Target, a YhcG N-terminal domain-containing protein from Flavobacterium: MAENINNTAFIEADLISELSRLAEQTKQQANSSSVLLFWEIGFKINETILDKKLSENARQIVTALSLELTDKFGSNFEEKNLRTMMRFADEFADKEIVARLSRQLRWSHFLAILPINNTEAKLFYANQIKDLLMSVNDLGEQIAAKTFKRTETGKY

Starting minibinder: SEEEFEREMLELEDEFNDGFEEIVDYLEEVKRNNPDISDEELDDLYAELVAPLFREMKEKEEAIKEKYRNQ

All structures and outcomes here come from computation, not from experiment.

## Step 1: Position 57

Problem: M57, on binder helix 2, only grazes the target's N137. Is the binder weaker or stronger with M57H?

Solution: Stronger, by prediction. H57 hydrogen-bonds to N137, whose amide probably prefers a polar ring to methionine. This design becomes the parent, the best so far and the base for further swaps.

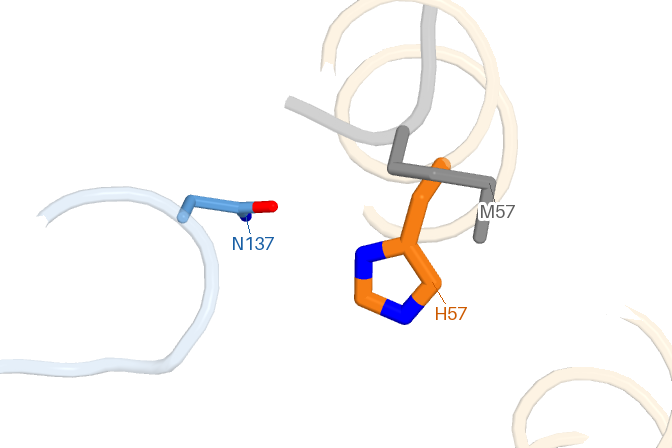
M57H beside target N137, with the old side chain gray, the new one orange and the target blue. These views use one predicted model apiece and draw its polar contacts as dashes; only those that persist from model to model count as bonds in the text.

## Step 2: Position 22

Problem: E22, on binder helix 1, has no lasting contact with the target. Can you say whether E22D hurts or helps binding?

Solution: It is predicted to hurt, so the parent stays. D22 finds no steady partner either, and the contacts leave the loss unexplained.

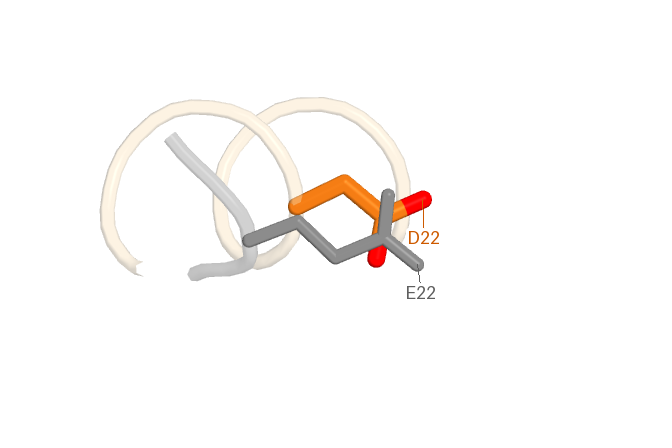
E22D, with no target residue near enough to draw.

## Step 3: Positions 28, 40 and 61

Problem: The binder's E28 and E40 form salt bridges with target R87 and K149, and its E61 hydrogen-bonds to N137. Would E28M+E40A+E61R likely compromise the hold?

Solution: Yes, the modelled hold loosens, and the swaps are dropped. Both bridges vanish, and R61 merely brushes N137. Losing acidic partners for basic residues plausibly matters, though no single swap can be blamed.

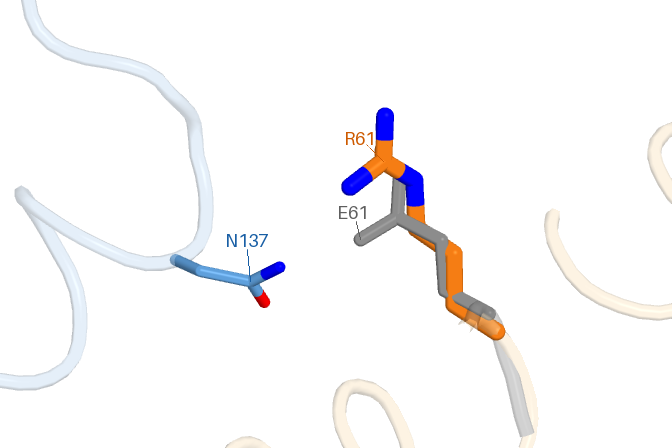
E61R beside target N137.

## Step 4: Positions 21, 43 and 47

Problem: Binder E21 lies against target K80 and pairs with R87. On helix 2, binder D43 touches I116 and hydrogen-bonds to N117 and the backbone of N117 and N118, while A47 meets target I143 and K146. Weaker or stronger with E21L+D43N+A47I?

Solution: Stronger in the model, and all three enter the parent. L21 rests on K80 and N81, N43 keeps I116 and N117 but loses N118, and I47 retains only K146. Larger nonpolar side chains may bury more surface, but several contacts disappear and the credit cannot be divided.

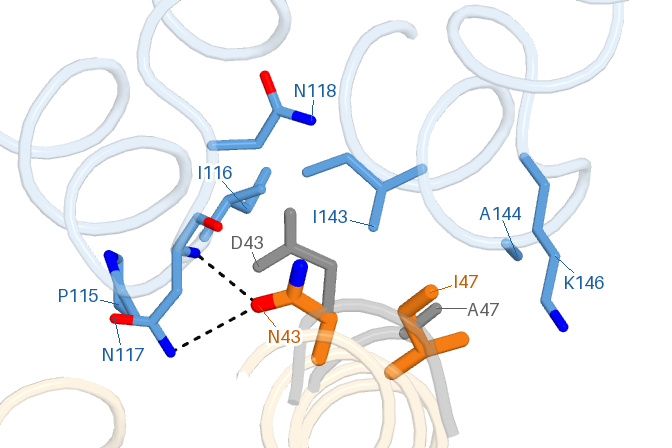
D43N+A47I among target P115, I116, N117, N118, I143, A144 and K146.

## Step 5: Position 40

Problem: E40, on binder helix 2, pairs with target K149. Does E40D hurt or help binding?

Solution: Neither, by prediction, and the parent keeps E40. The shorter aspartate still makes the salt bridge, so either acid seems to serve.

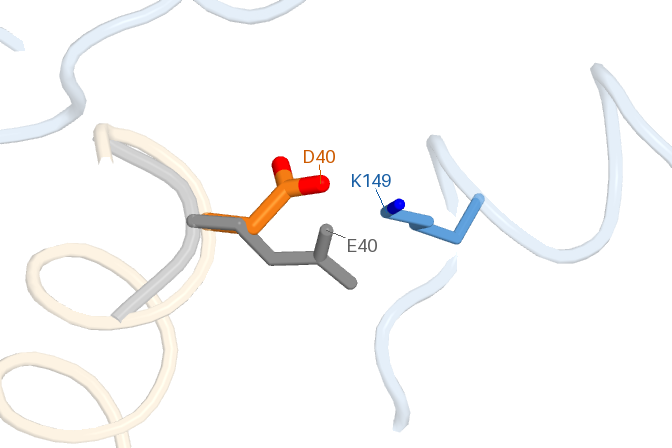
E40D beside target K149.

## Step 6: Positions 25, 46 and 57

Problem: Binder D25 touches target K80, and H57 hydrogen-bonds to N137. Binder Y46 lies on P115 and I116 and hydrogen-bonds to the A112 backbone. Would D25Y+Y46M+H57Q likely compromise the hold?

Solution: Yes, the predicted loss is large, and the parent stands. The variant cannot be placed reliably on the target, so no contacts are available to explain it.

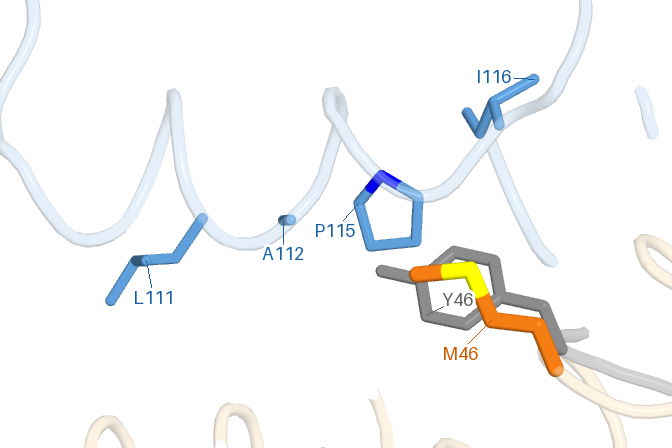
Y46M, laid onto the parent's pose, with target L111, A112, P115 and I116.

## Step 7: Position 24

Problem: V24, on binder helix 1, sits against target P115. Weaker or stronger with V24W?

Solution: Neither, as computed, so V24 stays. Tryptophan spreads across target T84, R87, L114 and P115, but binder N43 loses a hydrogen bond to N117. The gains and losses may cancel.

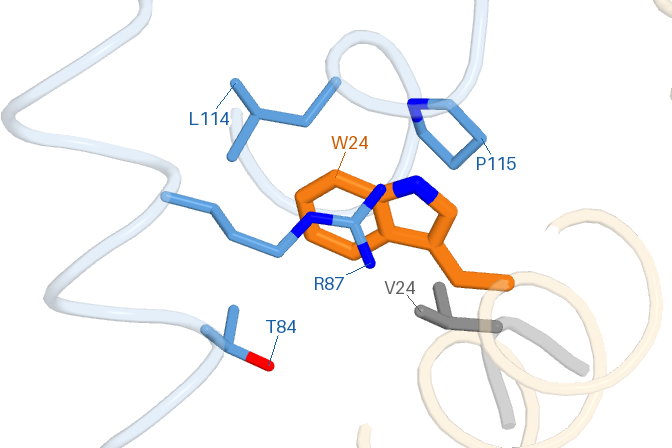
V24W with target T84, R87, L114 and P115.

## Step 8: Position 20

Problem: F20, on binder helix 1, nestles against target L111 and A112. Can you say whether F20Y hurts or helps?

Solution: It hurts predicted binding greatly and is discarded. Y20 trades A112 for V136, and binder F16 loses touch with target S108 and V136. The added hydroxyl probably fits this nonpolar patch poorly, disturbing the neighbouring packing.

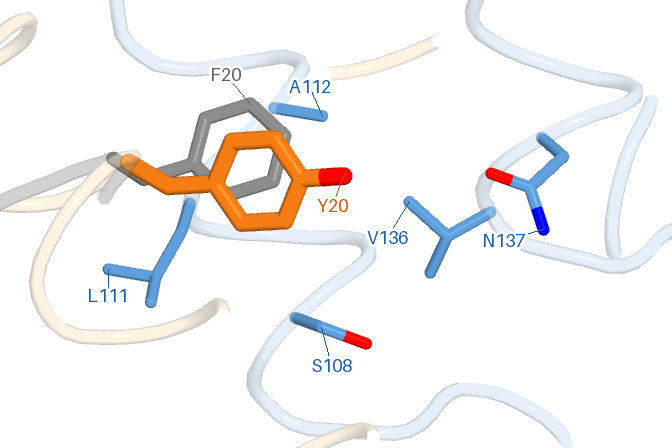
F20Y with target S108, L111, A112, V136 and N137.

## Step 9: Position 46

Problem: Y46, on binder helix 2, covers target P115 and I116 and bonds to the A112 backbone. Would Y46N likely compromise the hold?

Solution: Yes, severely in the model, so Y46 remains. N46 reaches only P115, and binder N43 gives up a hydrogen bond to N117. A small amide probably cannot replace the ring's broad nonpolar surface.

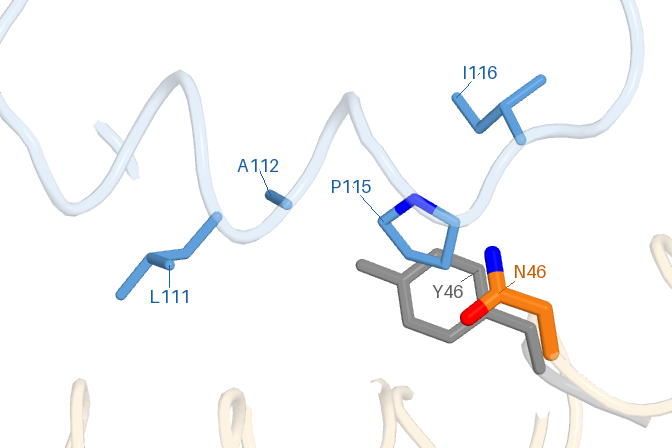
Y46N with target L111, A112, P115 and I116.

## Step 10: Position 57

Problem: The binder's H57 hydrogen-bonds to target N137. Weaker or stronger with H57F?

Solution: Weaker, by prediction, and H57 is kept. Phenylalanine leans on N137 without a hydrogen bond. Since methionine also trails histidine, the polar bond appears to matter more than simply having a ring.

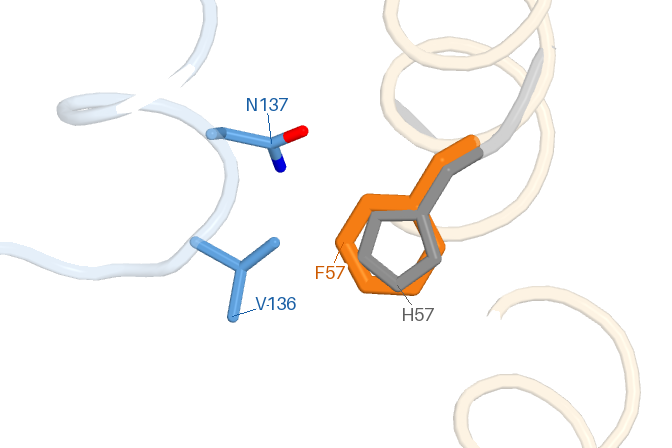
H57F with target V136 and N137.

## Step 11: Positions 25, 40 and 54

Problem: Binder D25 touches target K80, E40 pairs with K149, and F54, on helix 2, lies over target V136 and G140. Does D25N+E40N+F54W hurt or help?

Solution: It hurts computed binding badly, and the parent is unchanged. No trustworthy bound arrangement emerges. Tryptophan may crowd the surface at G140, or the lost charges may matter, but these causes cannot be separated.

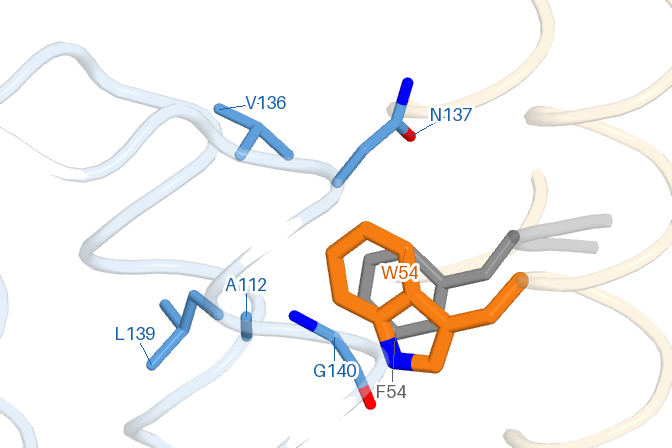
F54W with target A112, V136, N137, L139 and G140.

## Step 12: Positions 13, 46 and 61

Problem: E13, on binder helix 1, bonds to target N31 and pairs with R106. Binder Y46 engages A112, P115 and I116, and E61 bonds to target N137. Would E13D+Y46R+E61Q likely compromise the hold?

Solution: Yes, a far weaker hold is expected, and none is kept. The binder's placement is too uncertain to read contacts from. A charge facing nonpolar P115 and I116 is one suspect, though it is not tested alone.

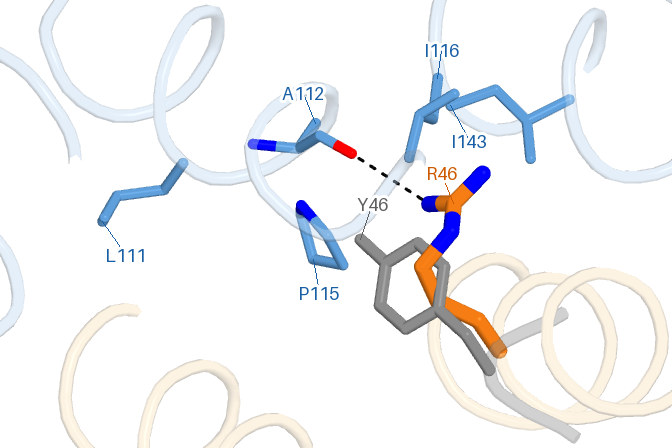
Y46R with target L111, A112, P115, I116 and I143.

## Step 13: Position 24

Problem: The binder's V24 contacts only target P115. Weaker or stronger with V24I?

Solution: Stronger in the prediction, and I24 joins the parent. It touches both L111 and P115, while binder L21, E28 and L42 gain contacts with target T84, R87 and N117, respectively. One extra carbon seems to fill space toward L111, which the bulkier tryptophan does not contact.

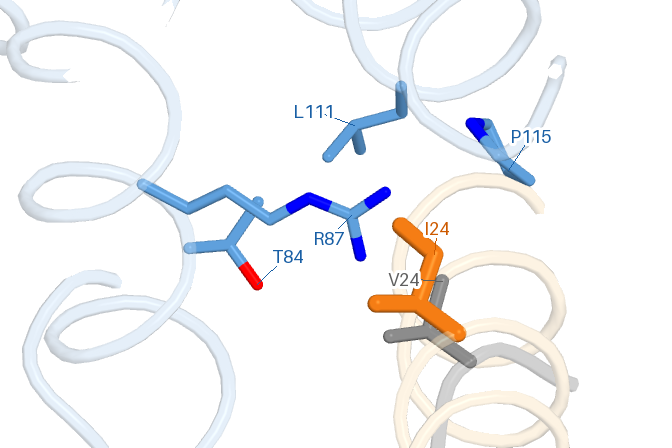
V24I with target T84, R87, L111 and P115.

## Step 14: Position 22

Problem: In the present parent, binder E22 just skims target K80. Can you say whether E22D hurts or helps here?

Solution: Neither, as modelled, so E22 stays. Binder D22 and D18 both form salt bridges with K80, but D18 nears the like-charged target E78 and binder D25 leaves K80, perhaps offsetting the gain. Compared with step 2, the same swap fares differently in a different parent.

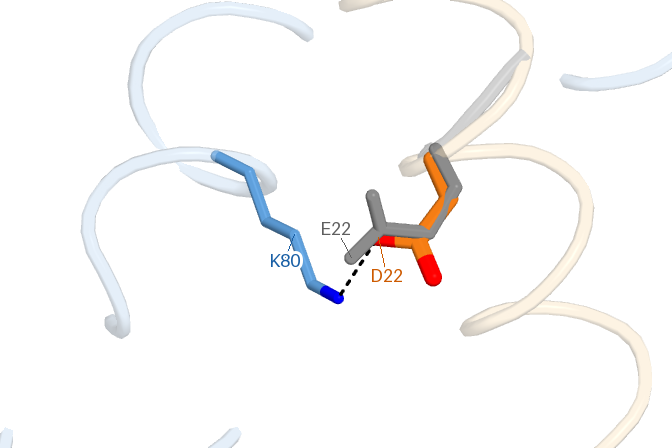
E22D beside target K80.

## Step 15: Position 43

Problem: Binder N43 touches target I116 and hydrogen-bonds to both the side chain and backbone of N117. Would N43T likely compromise the hold?

Solution: Unlikely; the predicted hold is about the same, and N43 remains. Threonine preserves the I116 contact and the backbone bond, suggesting that the bond to the N117 side chain is dispensable.

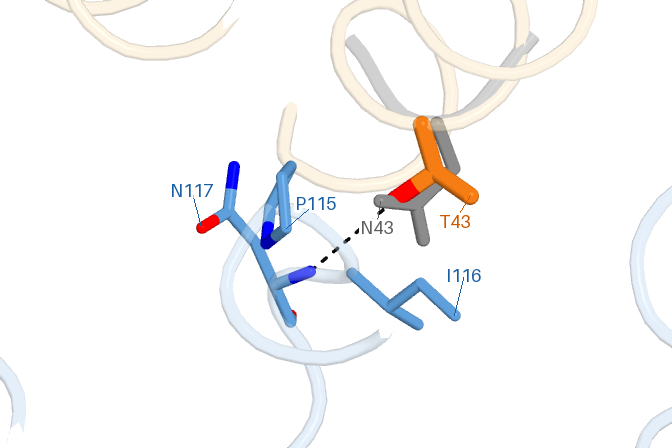
N43T with target P115, I116 and N117.

## Step 16: Position 20

Problem: The binder's F20 presses on target L111 and A112. Weaker or stronger with F20M?

Solution: Stronger, as computed, and M20 is carried forward. It keeps both contacts, and binder L21 now reaches L111 too. A flexible nonpolar chain probably settles into this patch more easily than either rigid ring.

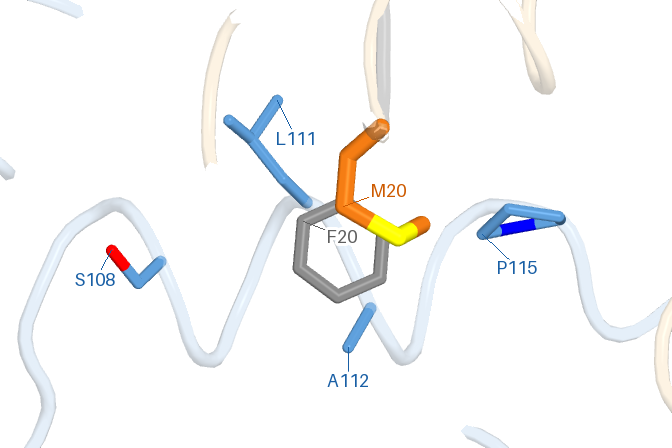
F20M with target S108, L111, A112 and P115.

## Step 17: Positions 28, 40 and 46

Problem: Binder E28 and E40 pair with target R87 and K149, while Y46 bonds to the target's A112 backbone and covers P115 and I116. Does E28G+E40Q+Y46F hurt or help?

Solution: Neither, by prediction, and the parent stands. Both salt bridges and the A112 bond go, yet F46 still covers P115 and I116. The ring apparently matters more than its hydroxyl or these bridges, although combined swaps can mask one another.

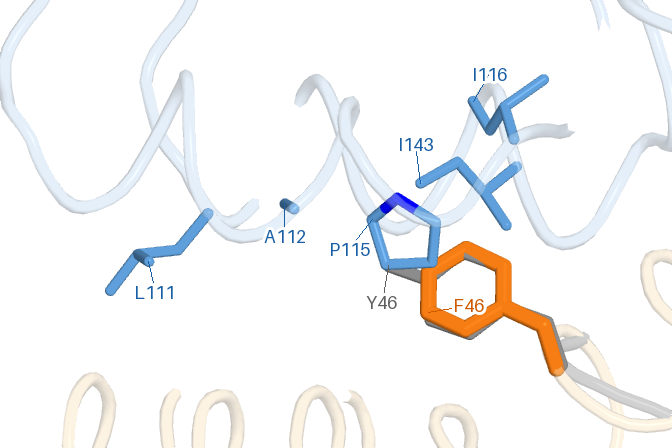
Y46F with target L111, A112, P115, I116 and I143.

## Step 18: Position 22

Problem: Binder E22 now lies along target K80 and forms a salt bridge with it. Would E22P likely compromise the hold?

Solution: Unlikely; the modelled hold hardly changes, and the swap is not adopted. P22 scarcely reaches K80, and binder M20 and L21 lose A112 and T84, respectively. Proline usually strains a helix, and the contacts do not explain this tolerance.

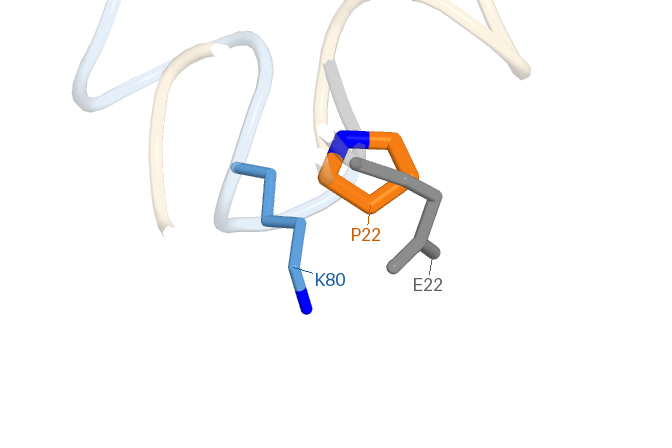
E22P beside target K80.

## What the target wants

The best design carries F20M+E21L+V24I+D43N+A47I+M57H. It is predicted to bind far better than the start, with a confidently modelled interface.

Final minibinder: SEEEFEREMLELEDEFNDGMLEIIDYLEEVKRNNPDISDEELNDLYIELVAPLFREHKEKEEAIKEKYRNQ

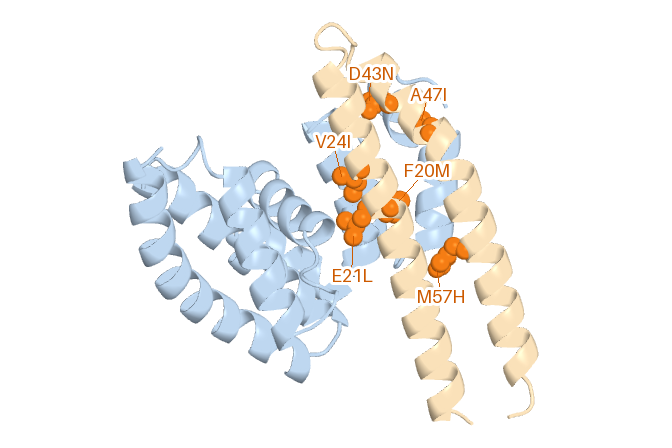
The final complex, with the target pale blue, the binder pale orange and side chains that differ from the start as orange spheres.

The predictions favor well-fitted nonpolar side chains over the target's L111, A112, P115 and I116: methionine at binder position 20, isoleucine at 24 and an aromatic ring at 46. Binder F16 and F54 extend this packing to target V136. L21, N43 and I47 are supported as a group, with threonine also tolerated at 43.

Around that core, the predictions favor histidine at 57 as a hydrogen-bond partner for target N137. Binder acids at 13, 22, 25, 28, 40 and 44 meet target R106, K80, R83, R87, K149 and K146, respectively, though the bridges from 22, 28 and 40 appear expendable in some settings.

The predictions argue against tyrosine at 20, a small polar residue at 46 and nonpolar replacements at 57. Extra bulk at 24 or an extra salt bridge brings no assured gain.